User: The target is a bacterial CheW-like domain-containing protein.

Target sequence: MKQLLPFTVGYETYALELVEVQEVVENQKIYPFPGSPTIVAGAISFHGRIVPVIDLALLLDLPSGTLGQRLIVLVNQRGPVALGVDQVQAVINVEISPATQVQNYTERSYINDIINWRGKMVGLFDLDRLQLELELLCAQVGG

Starting minibinder: MTEREKLKKEAKKLIDENEKEAIKAMEAGDEEKAGKLLGAWFPVYFKSPEDDIEFIADELEKLKKQ

Predicted structure:
Amino acid sequence: MKQLLPFTVGYETYALELVEVQEVVENQKIYPFPGSPTIVAGAISFHGRIVPVIDLALLLDLPSGTLGQRLIVLVNQRGPVALGVDQVQAVINVEISPATQVQNYTERSYINDIINWRGKMVGLFDLDRLQLELELLCAQVGG
Amino acid sequence: MTEREKLKKEAKKLIDENEKEAIKAMEAGDEEKAGKLLGAWFPVYFKSPEDDIEFIADELEKLKKQ
Repeated sequence: MKQLLPFTVGYETYALELVEVQEVVENQKIYPFPGSPTIVAGAISFHGRIVPVIDLALLLDLPSGTLGQRLIVLVNQRGPVALGVDQVQAVINVEISPATQVQNYTERSYINDIINWRGKMVGLFDLDRLQLELELLCAQVGG
Repeated sequence: MTEREKLKKEAKKLIDENEKEAIKAMEAGDEEKAGKLLGAWFPVYFKSPEDDIEFIADELEKLKKQ
């Protein structure tokens, strides 16, 4: 049994394990972050730390929402990041089993599973793989 | 204290000072100054706290000329 935090980006629904979420914040001013990759929308100040904001709509090639209205700040021992999302939904409890899994066809390494929840397909993020992808994208931006 | 330990201590100090100044500029609404401070240190903000220190310590070591 896993606790998941569902959220929307465009017309798609995704989720994170709740243990990976530090806080959901709203209505944050995002400051420009010169030299960052395009998928980095900027940075916020969060509890005395600078936290980069990832434009998930851009990363996932989905319709752009209003950045900064809802951010999921992650617990991340490699460095905190915040994910820009459209809406955050109520926590769900899911047992990952053959009965709940849709066949795992993802083109993106950082989407670990696709599950069926109440007739809705939900993509489950793998934060370790997401971090690796972000590091690769950052390496493509020249210093 | 080893030479590497001294470099890491200096690196942590520089990282902390830059973050403090960037946040101060952000809170003051000085978008140009905040942007310059964030941009100057971009590689650091994607790294874990320990990797930040190691990265800057490596840069300080490169700057040490004899």

Reply: Every structure and outcome here is a computed prediction, with no experimental confirmation.

User: Binder Glu19 forms a salt bridge with target Arg49 and a hydrogen bond to the target's Ile50 backbone, while binder Gly35 grazes target Pro32 and Pro34. E19F+G35H would impair recognition of the target. True?

Reply: True, predicted recognition is impaired, so the starting design remains the template. No reliable pose emerges. A bulky ring may fit poorly at binder position 19, though either edit could be responsible.

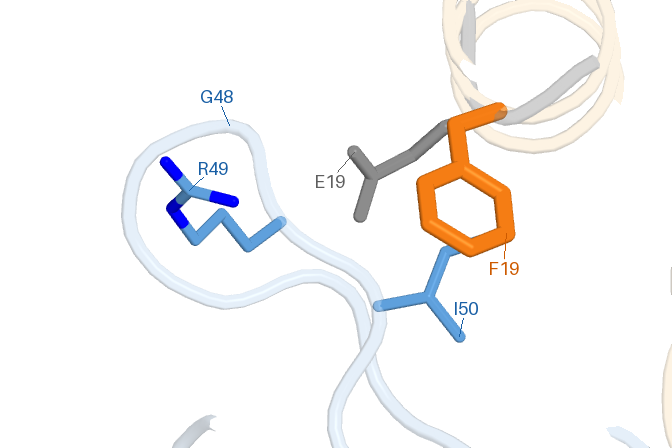
E19F beside target Arg49 and Ile50, with the old side chain gray, the new one orange and target residues blue. Each close-up shows one of several predicted models, with close polar atoms joined by dashes; the text counts only contacts that most of the models share.

User: Binder Ala22 lightly touches target Ile50, as a neighbour of binder Glu19. Where does E19Y+A22I land relative to the template?

Reply: Below it in the predictions, with no dependable placement. Two larger side chains may crowd target Ile50.

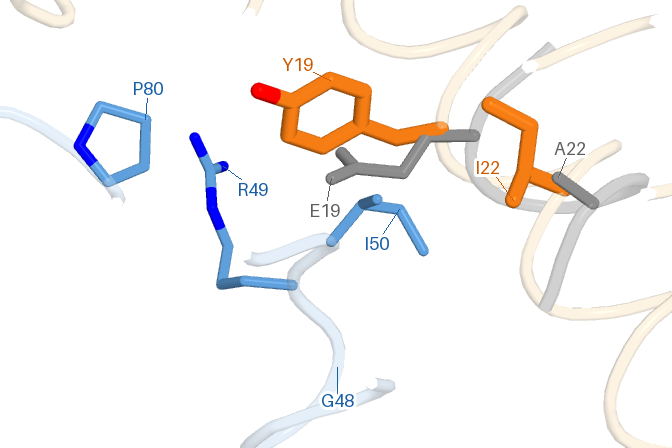
E19Y+A22I near target Gly48, Arg49 and Ile50.

User: Binder Tyr45 rests on target Phe33 and Ile50, and binder Phe46 on target Val40, Pro52, Ile54 and Cys138. Does Y45Q+F46H make binding less effective?

Reply: Yes, less effective as modelled, and the pose is uncertain. More polar side chains probably suit this hydrophobic patch poorly.

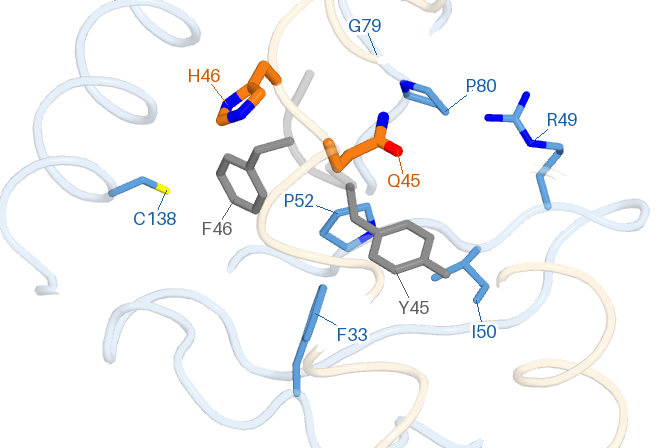
Y45Q+F46H laid onto the template's pose, near target Phe33, Ile50, Pro52 and Cys138.

User: Binder Gly39 just reaches target Pro34. Predict the consequence of G39A for target engagement.

Reply: Probably no change in modelled engagement. The added methyl meets target Pro34, apparently too small a gain to matter, and the edit is not kept.

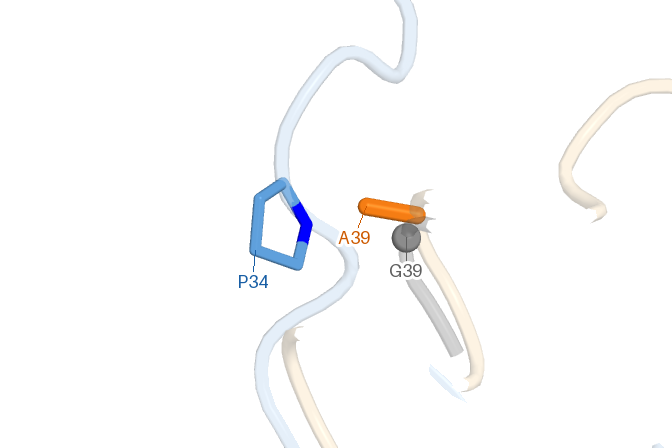
G39A beside target Pro34.

User: Binder Met26 lies against target Tyr31, Ile44 and Ser45, its backbone hydrogen-bonding to that tyrosine, and binder Ala22 skims target Ile50. Does A22Q+M26N give the target a stronger partner?

Reply: No, a far weaker one is predicted, without a trustworthy pose. Short, polar asparagine may lose methionine's packing, though the glutamine could also contribute.

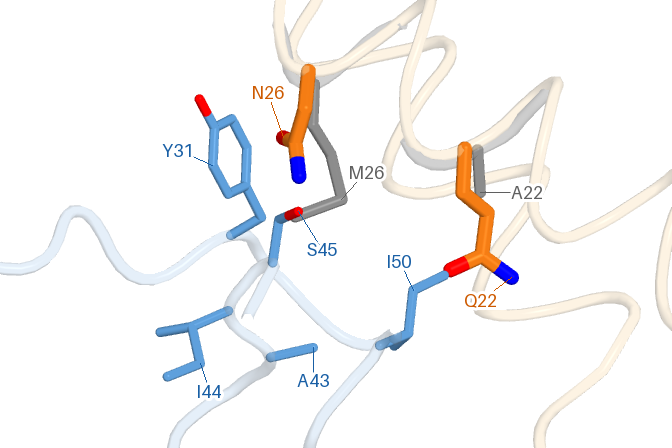
A22Q+M26N laid onto the template's pose, near target Tyr31, Ile44, Ser45 and Ile50.

User: Binder Gly35 sits by target Pro32 and Pro34, and binder Phe46 covers the patch around target Pro52. Any binding penalty from G35Y+F46T?

Reply: None predicted, and no bonus either, so the template stays. The tyrosine leans on target Pro32 and Pro34, while the threonine retains only target Cys138. A gain may offset a loss.

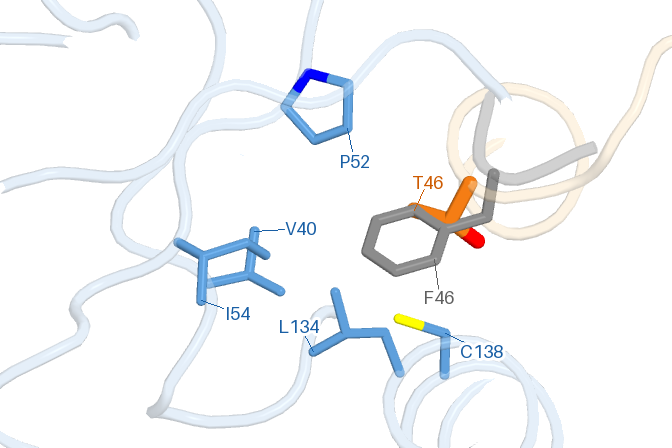
F46T among target Val40, Pro52, Ile54 and Cys138.

User: Binder Ile23 contacts target Gly48, Arg49 and Ile50, and binder Glu31 forms a salt bridge with target Lys29. I23V+E31R would impair recognition. True?

Reply: Not true; predicted recognition stays steady, and the template is unchanged. The valine loses target Ile50, and the arginine trades the salt bridge for contact with target Tyr31. Neither lost interaction seems essential.

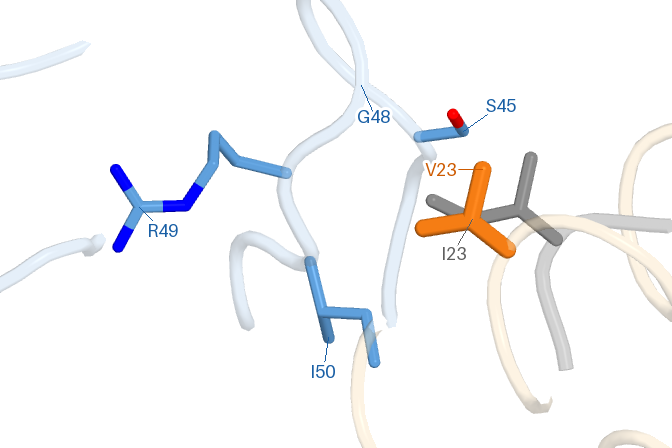
I23V beside target Gly48, Arg49 and Ile50.

User: Binder Gly35 only brushes target Pro32 and Pro34. Where does G35P land relative to the template?

Reply: On par in the predictions, so it is not kept. The new ring nestles against both prolines and some packing is gained elsewhere, but binder Glu19 loses its hydrogen bond and its packing against target Arg49. These shifts may cancel.

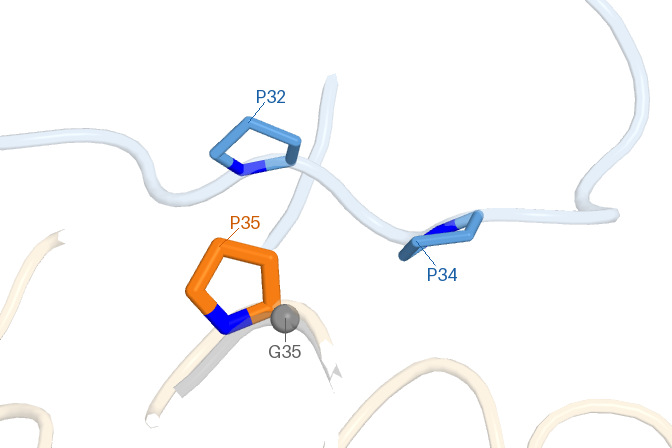
G35P beside target Pro32 and Pro34.

User: Binder Met26 reaches target Tyr31, Ile44 and Ser45, and binder Gly35 borders those same prolines. Does M26V+G35Y render the binder less effective?

Reply: Yes, it is predicted to be less effective, with no settled pose. G35Y is tolerated in another pairing, so suspicion falls on the short, branched valine.

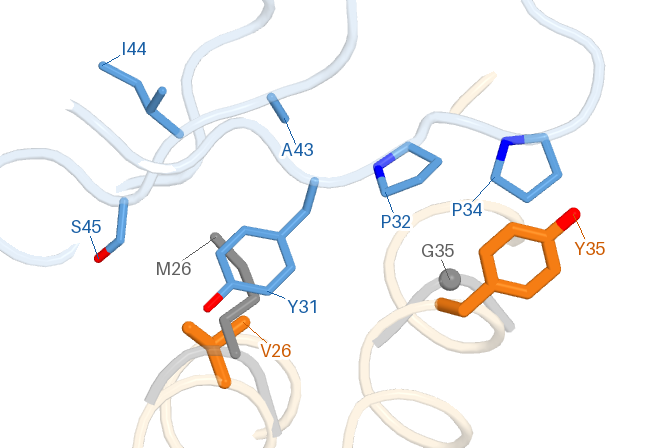
M26V+G35Y near target Tyr31, Pro32, Pro34 and Ser45.

User: Binder Glu31 pairs with target Lys29, and binder Leu38 sits against target Phe33, Ala43 and Ile50. Predict the consequence of E31A+L38W for engagement.

Reply: Weaker engagement is expected, and the placement is unreliable. Since the salt bridge seems dispensable, tryptophan may be too large for leucine's space.

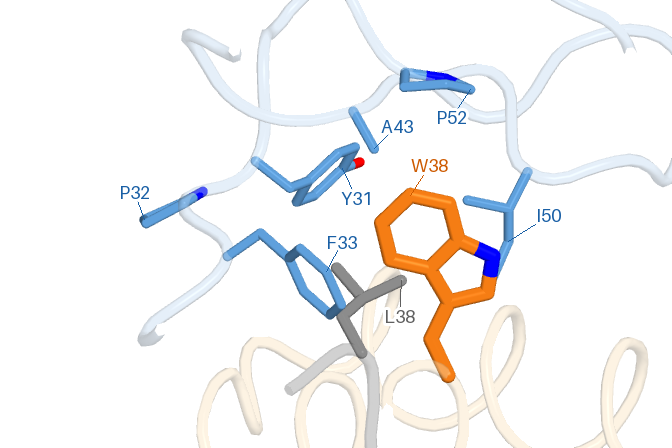
L38W among target Phe33, Ala43 and Ile50.

User: Binder Met26 and Leu38 together cover target Tyr31, Phe33 and the stretch around Ala43. Could you check whether M26F+L38F gives the target a stronger partner?

Reply: The prediction is a weaker one, with no convincing pose. Rigid rings may fit worse than aliphatic chains here, though the edits cannot be separated.

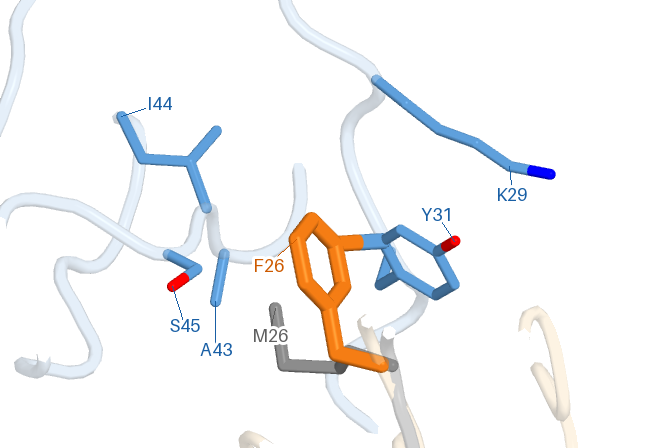
M26F near target Tyr31, Ile44 and Ser45.

User: Binder Phe42 touches target Phe33, Ser36, Pro37 and Cys138. Any binding penalty from F42M?

Reply: None; it's a predicted bonus, and this variant becomes the template. The methionine exchanges target Pro37 for Gly35 and keeps the other contacts. Binder Phe46 gains target Phe33, while binder Met26 loses target Ile44. A flexible chain probably follows this target loop better than a ring.

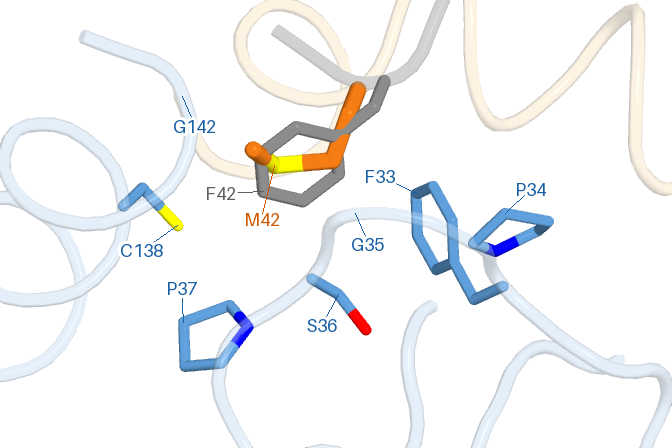
F42M beside target Phe33, Gly35, Ser36, Pro37 and Cys138.

User: Binder Glu31 now contacts target Lys29 and Tyr31, and binder Tyr45 rests on target Phe33 and Ile50. E31W+Y45F would impair recognition. True?

Reply: True, predicted recognition is severely impaired, and no reliable pose remains. Either tryptophan's bulk or the missing hydroxyl could matter; the contacts do not say which.

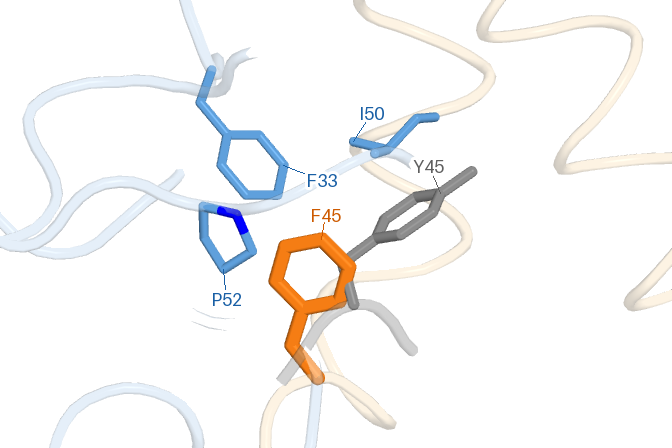
Y45F near target Phe33, Ile50 and Pro52.

User: Binder Phe46 contacts target Phe33, Val40, Pro52 and Cys138, and its backbone hydrogen-bonds to target Gln131. Binder Lys47 grazes target Pro80. Where does F46I+K47R land?

Reply: Far below the template, as computed. The isoleucine keeps the packing partners but loses the hydrogen bond, and the arginine only skims target Arg78, Gly79 and Glu135. These modest changes hardly explain so large a drop.

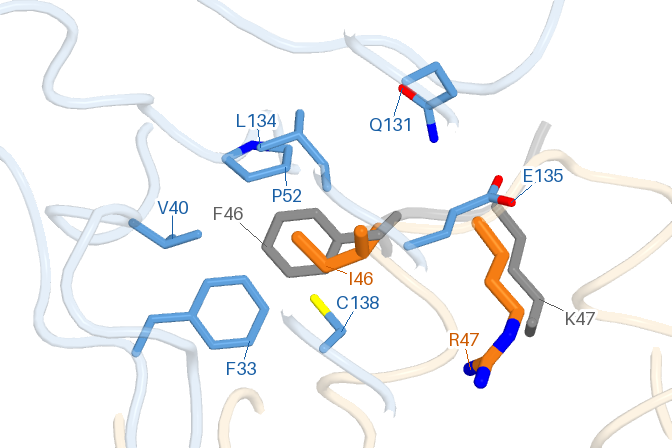
F46I+K47R near target Phe33, Pro52, Gln131 and Glu135.

User: Binder Glu19 still has its salt bridge to target Arg49 and hydrogen bond to target Ile50, while binder Ser48 just reaches target Gln131. Does E19A+S48P render the binder less effective?

Reply: No, more effective by prediction, and it becomes the template. The alanine merely brushes target Ile50, so those polar bonds appear dispensable. The proline settles against target Gln131 and may stiffen the binder's loop, while alanine suits a helix, but neither edit can be credited alone.

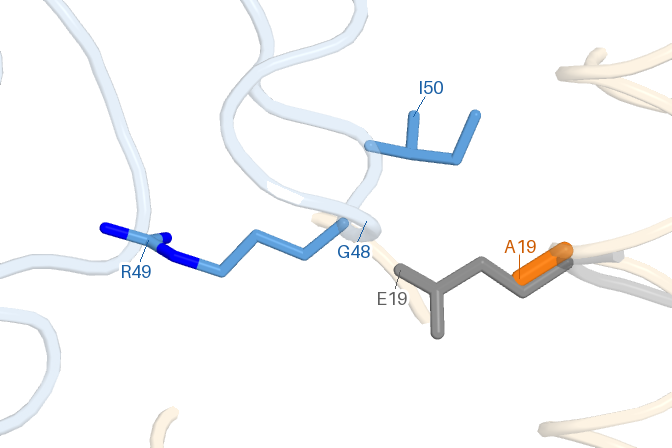
E19A beside target Gly48, Arg49 and Ile50.

User: Binder Ala34 and Trp41 make no consistent target contact. Predict the consequence of A34Q+W41F for engagement.

Reply: Stronger engagement is expected, and both edits join the template. The glutamine lies against target Tyr31 and hydrogen-bonds to the target's Pro32 backbone. Binder Glu31 shifts from target Lys29 and Tyr31 to Pro32, and binder Met26 loses its hydrogen bond. The new bond plausibly helps, though the phenylalanine, still off the interface, could act indirectly.

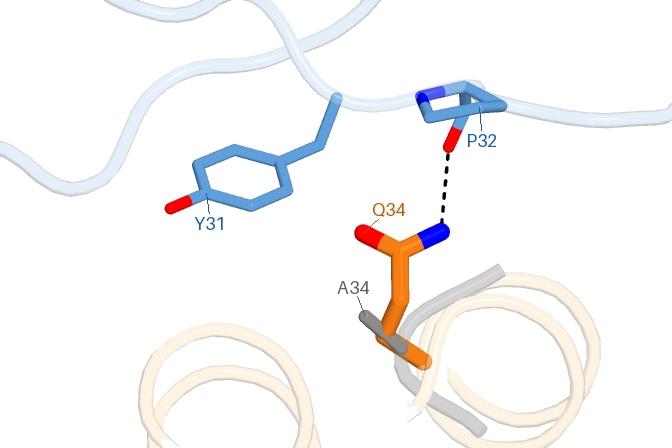
A34Q beside target Tyr31 and Pro32.

User: Binder Met42 fits among target Phe33, Gly35, Ser36, Cys138 and Val141, and binder Pro48 meets target Gln131. Does M42Y+P48I give the target a stronger partner?

Reply: No, a much weaker one is predicted, with an unresolved pose. Restoring a ring at binder position 42 may spoil the fit, and losing proline may loosen the loop.

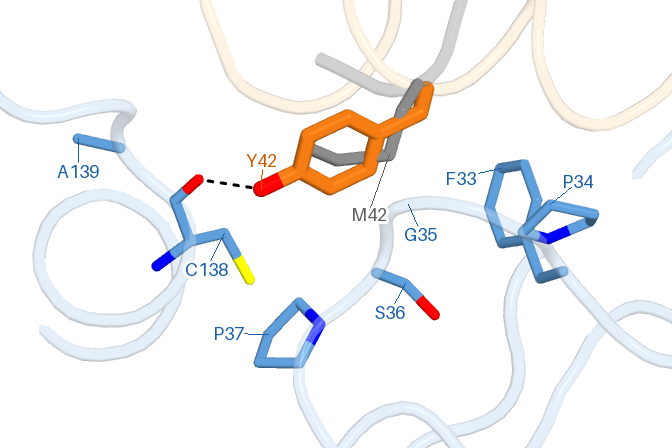
M42Y near target Phe33, Gly35, Ser36 and Cys138.

User: Binder Phe46 now spans target Phe33, Ser36, Val40, Pro52, Leu134 and Cys138 and hydrogen-bonds to target Gln131. Binder Lys47 forms a salt bridge with target Glu135. Any binding penalty from F46M+K47H?

Reply: Yes, a large predicted penalty. The methionine keeps only target Val40, Pro52 and Cys138, the histidine loses the salt bridge, and binder Met42 leaves target Cys138. Thinner packing and lost polar bonds may both contribute.

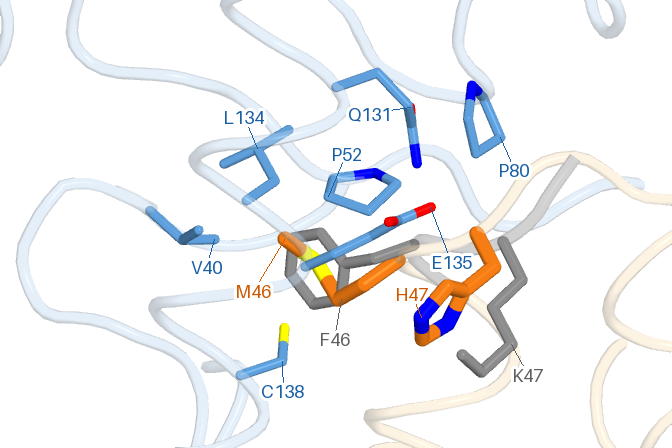
F46M+K47H near target Val40, Pro52, Glu135 and Cys138.

User: Binder Gln34 touches target Tyr31 and hydrogen-bonds to the target's Pro32 backbone. Q34F would impair recognition. True?

Reply: True, predicted recognition is greatly impaired. The ring moves to target Phe33, Pro34 and Ile50. Binder Met26 and Leu38 lose target Ile50, and binder Met42 loses target Phe33. Phenylalanine cannot supply the hydrogen bond and probably displaces its neighbours.

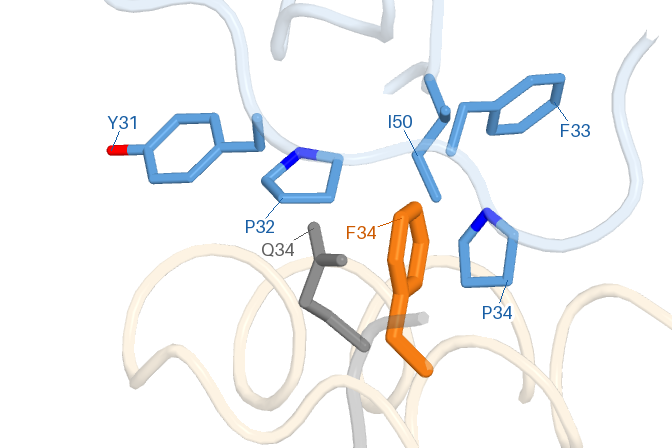
Q34F among target Tyr31, Pro32, Phe33, Pro34 and Ile50.

User: Which design is best overall?

Reply: The one carrying E19A+A34Q+W41F+F42M+S48P, predicted to bind far better than the start.

Final sequence: MTEREKLKKEAKKLIDENAKEAIKAMEAGDEEKQGKLLGAFMPVYFKPPEDDIEFIADELEKLKKQ

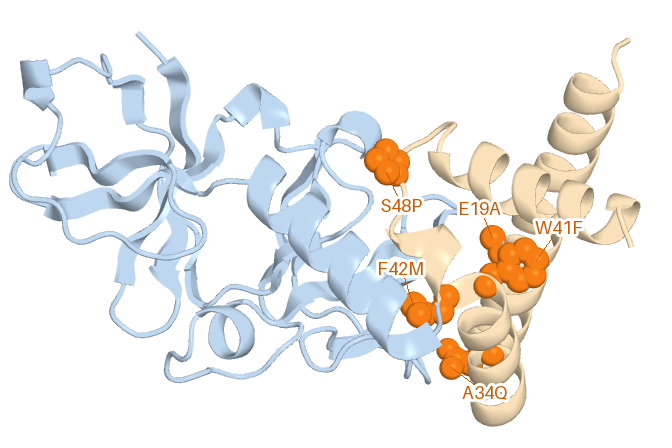
The final complex, with the target pale blue, the binder pale orange and side chains that differ from the start as orange spheres.

User: What does this target want from a binder?

Reply: The predictions favor close hydrophobic coverage of target Tyr31, Phe33, Ile50, Pro52 and Cys138, supplied by binder Ile23, Met26, Leu38, Met42, Tyr45 and Phe46. Single edits give the clearest preferences: flexible methionine over phenylalanine at binder position 42, and hydrogen-bonding glutamine over phenylalanine at 34.

Paired edits, less decisively, favor binder Ala19, Phe41 and Pro48, and keeping Phe46 with Lys47, although threonine at 46 is tolerated alongside G35Y. They argue against aromatic rings at binder positions 19, 26 and 38, shortening Met26 or replacing Tyr45. Extra contact with the target's loop prolines from binder positions 35 or 39 brings no predicted gain on its own.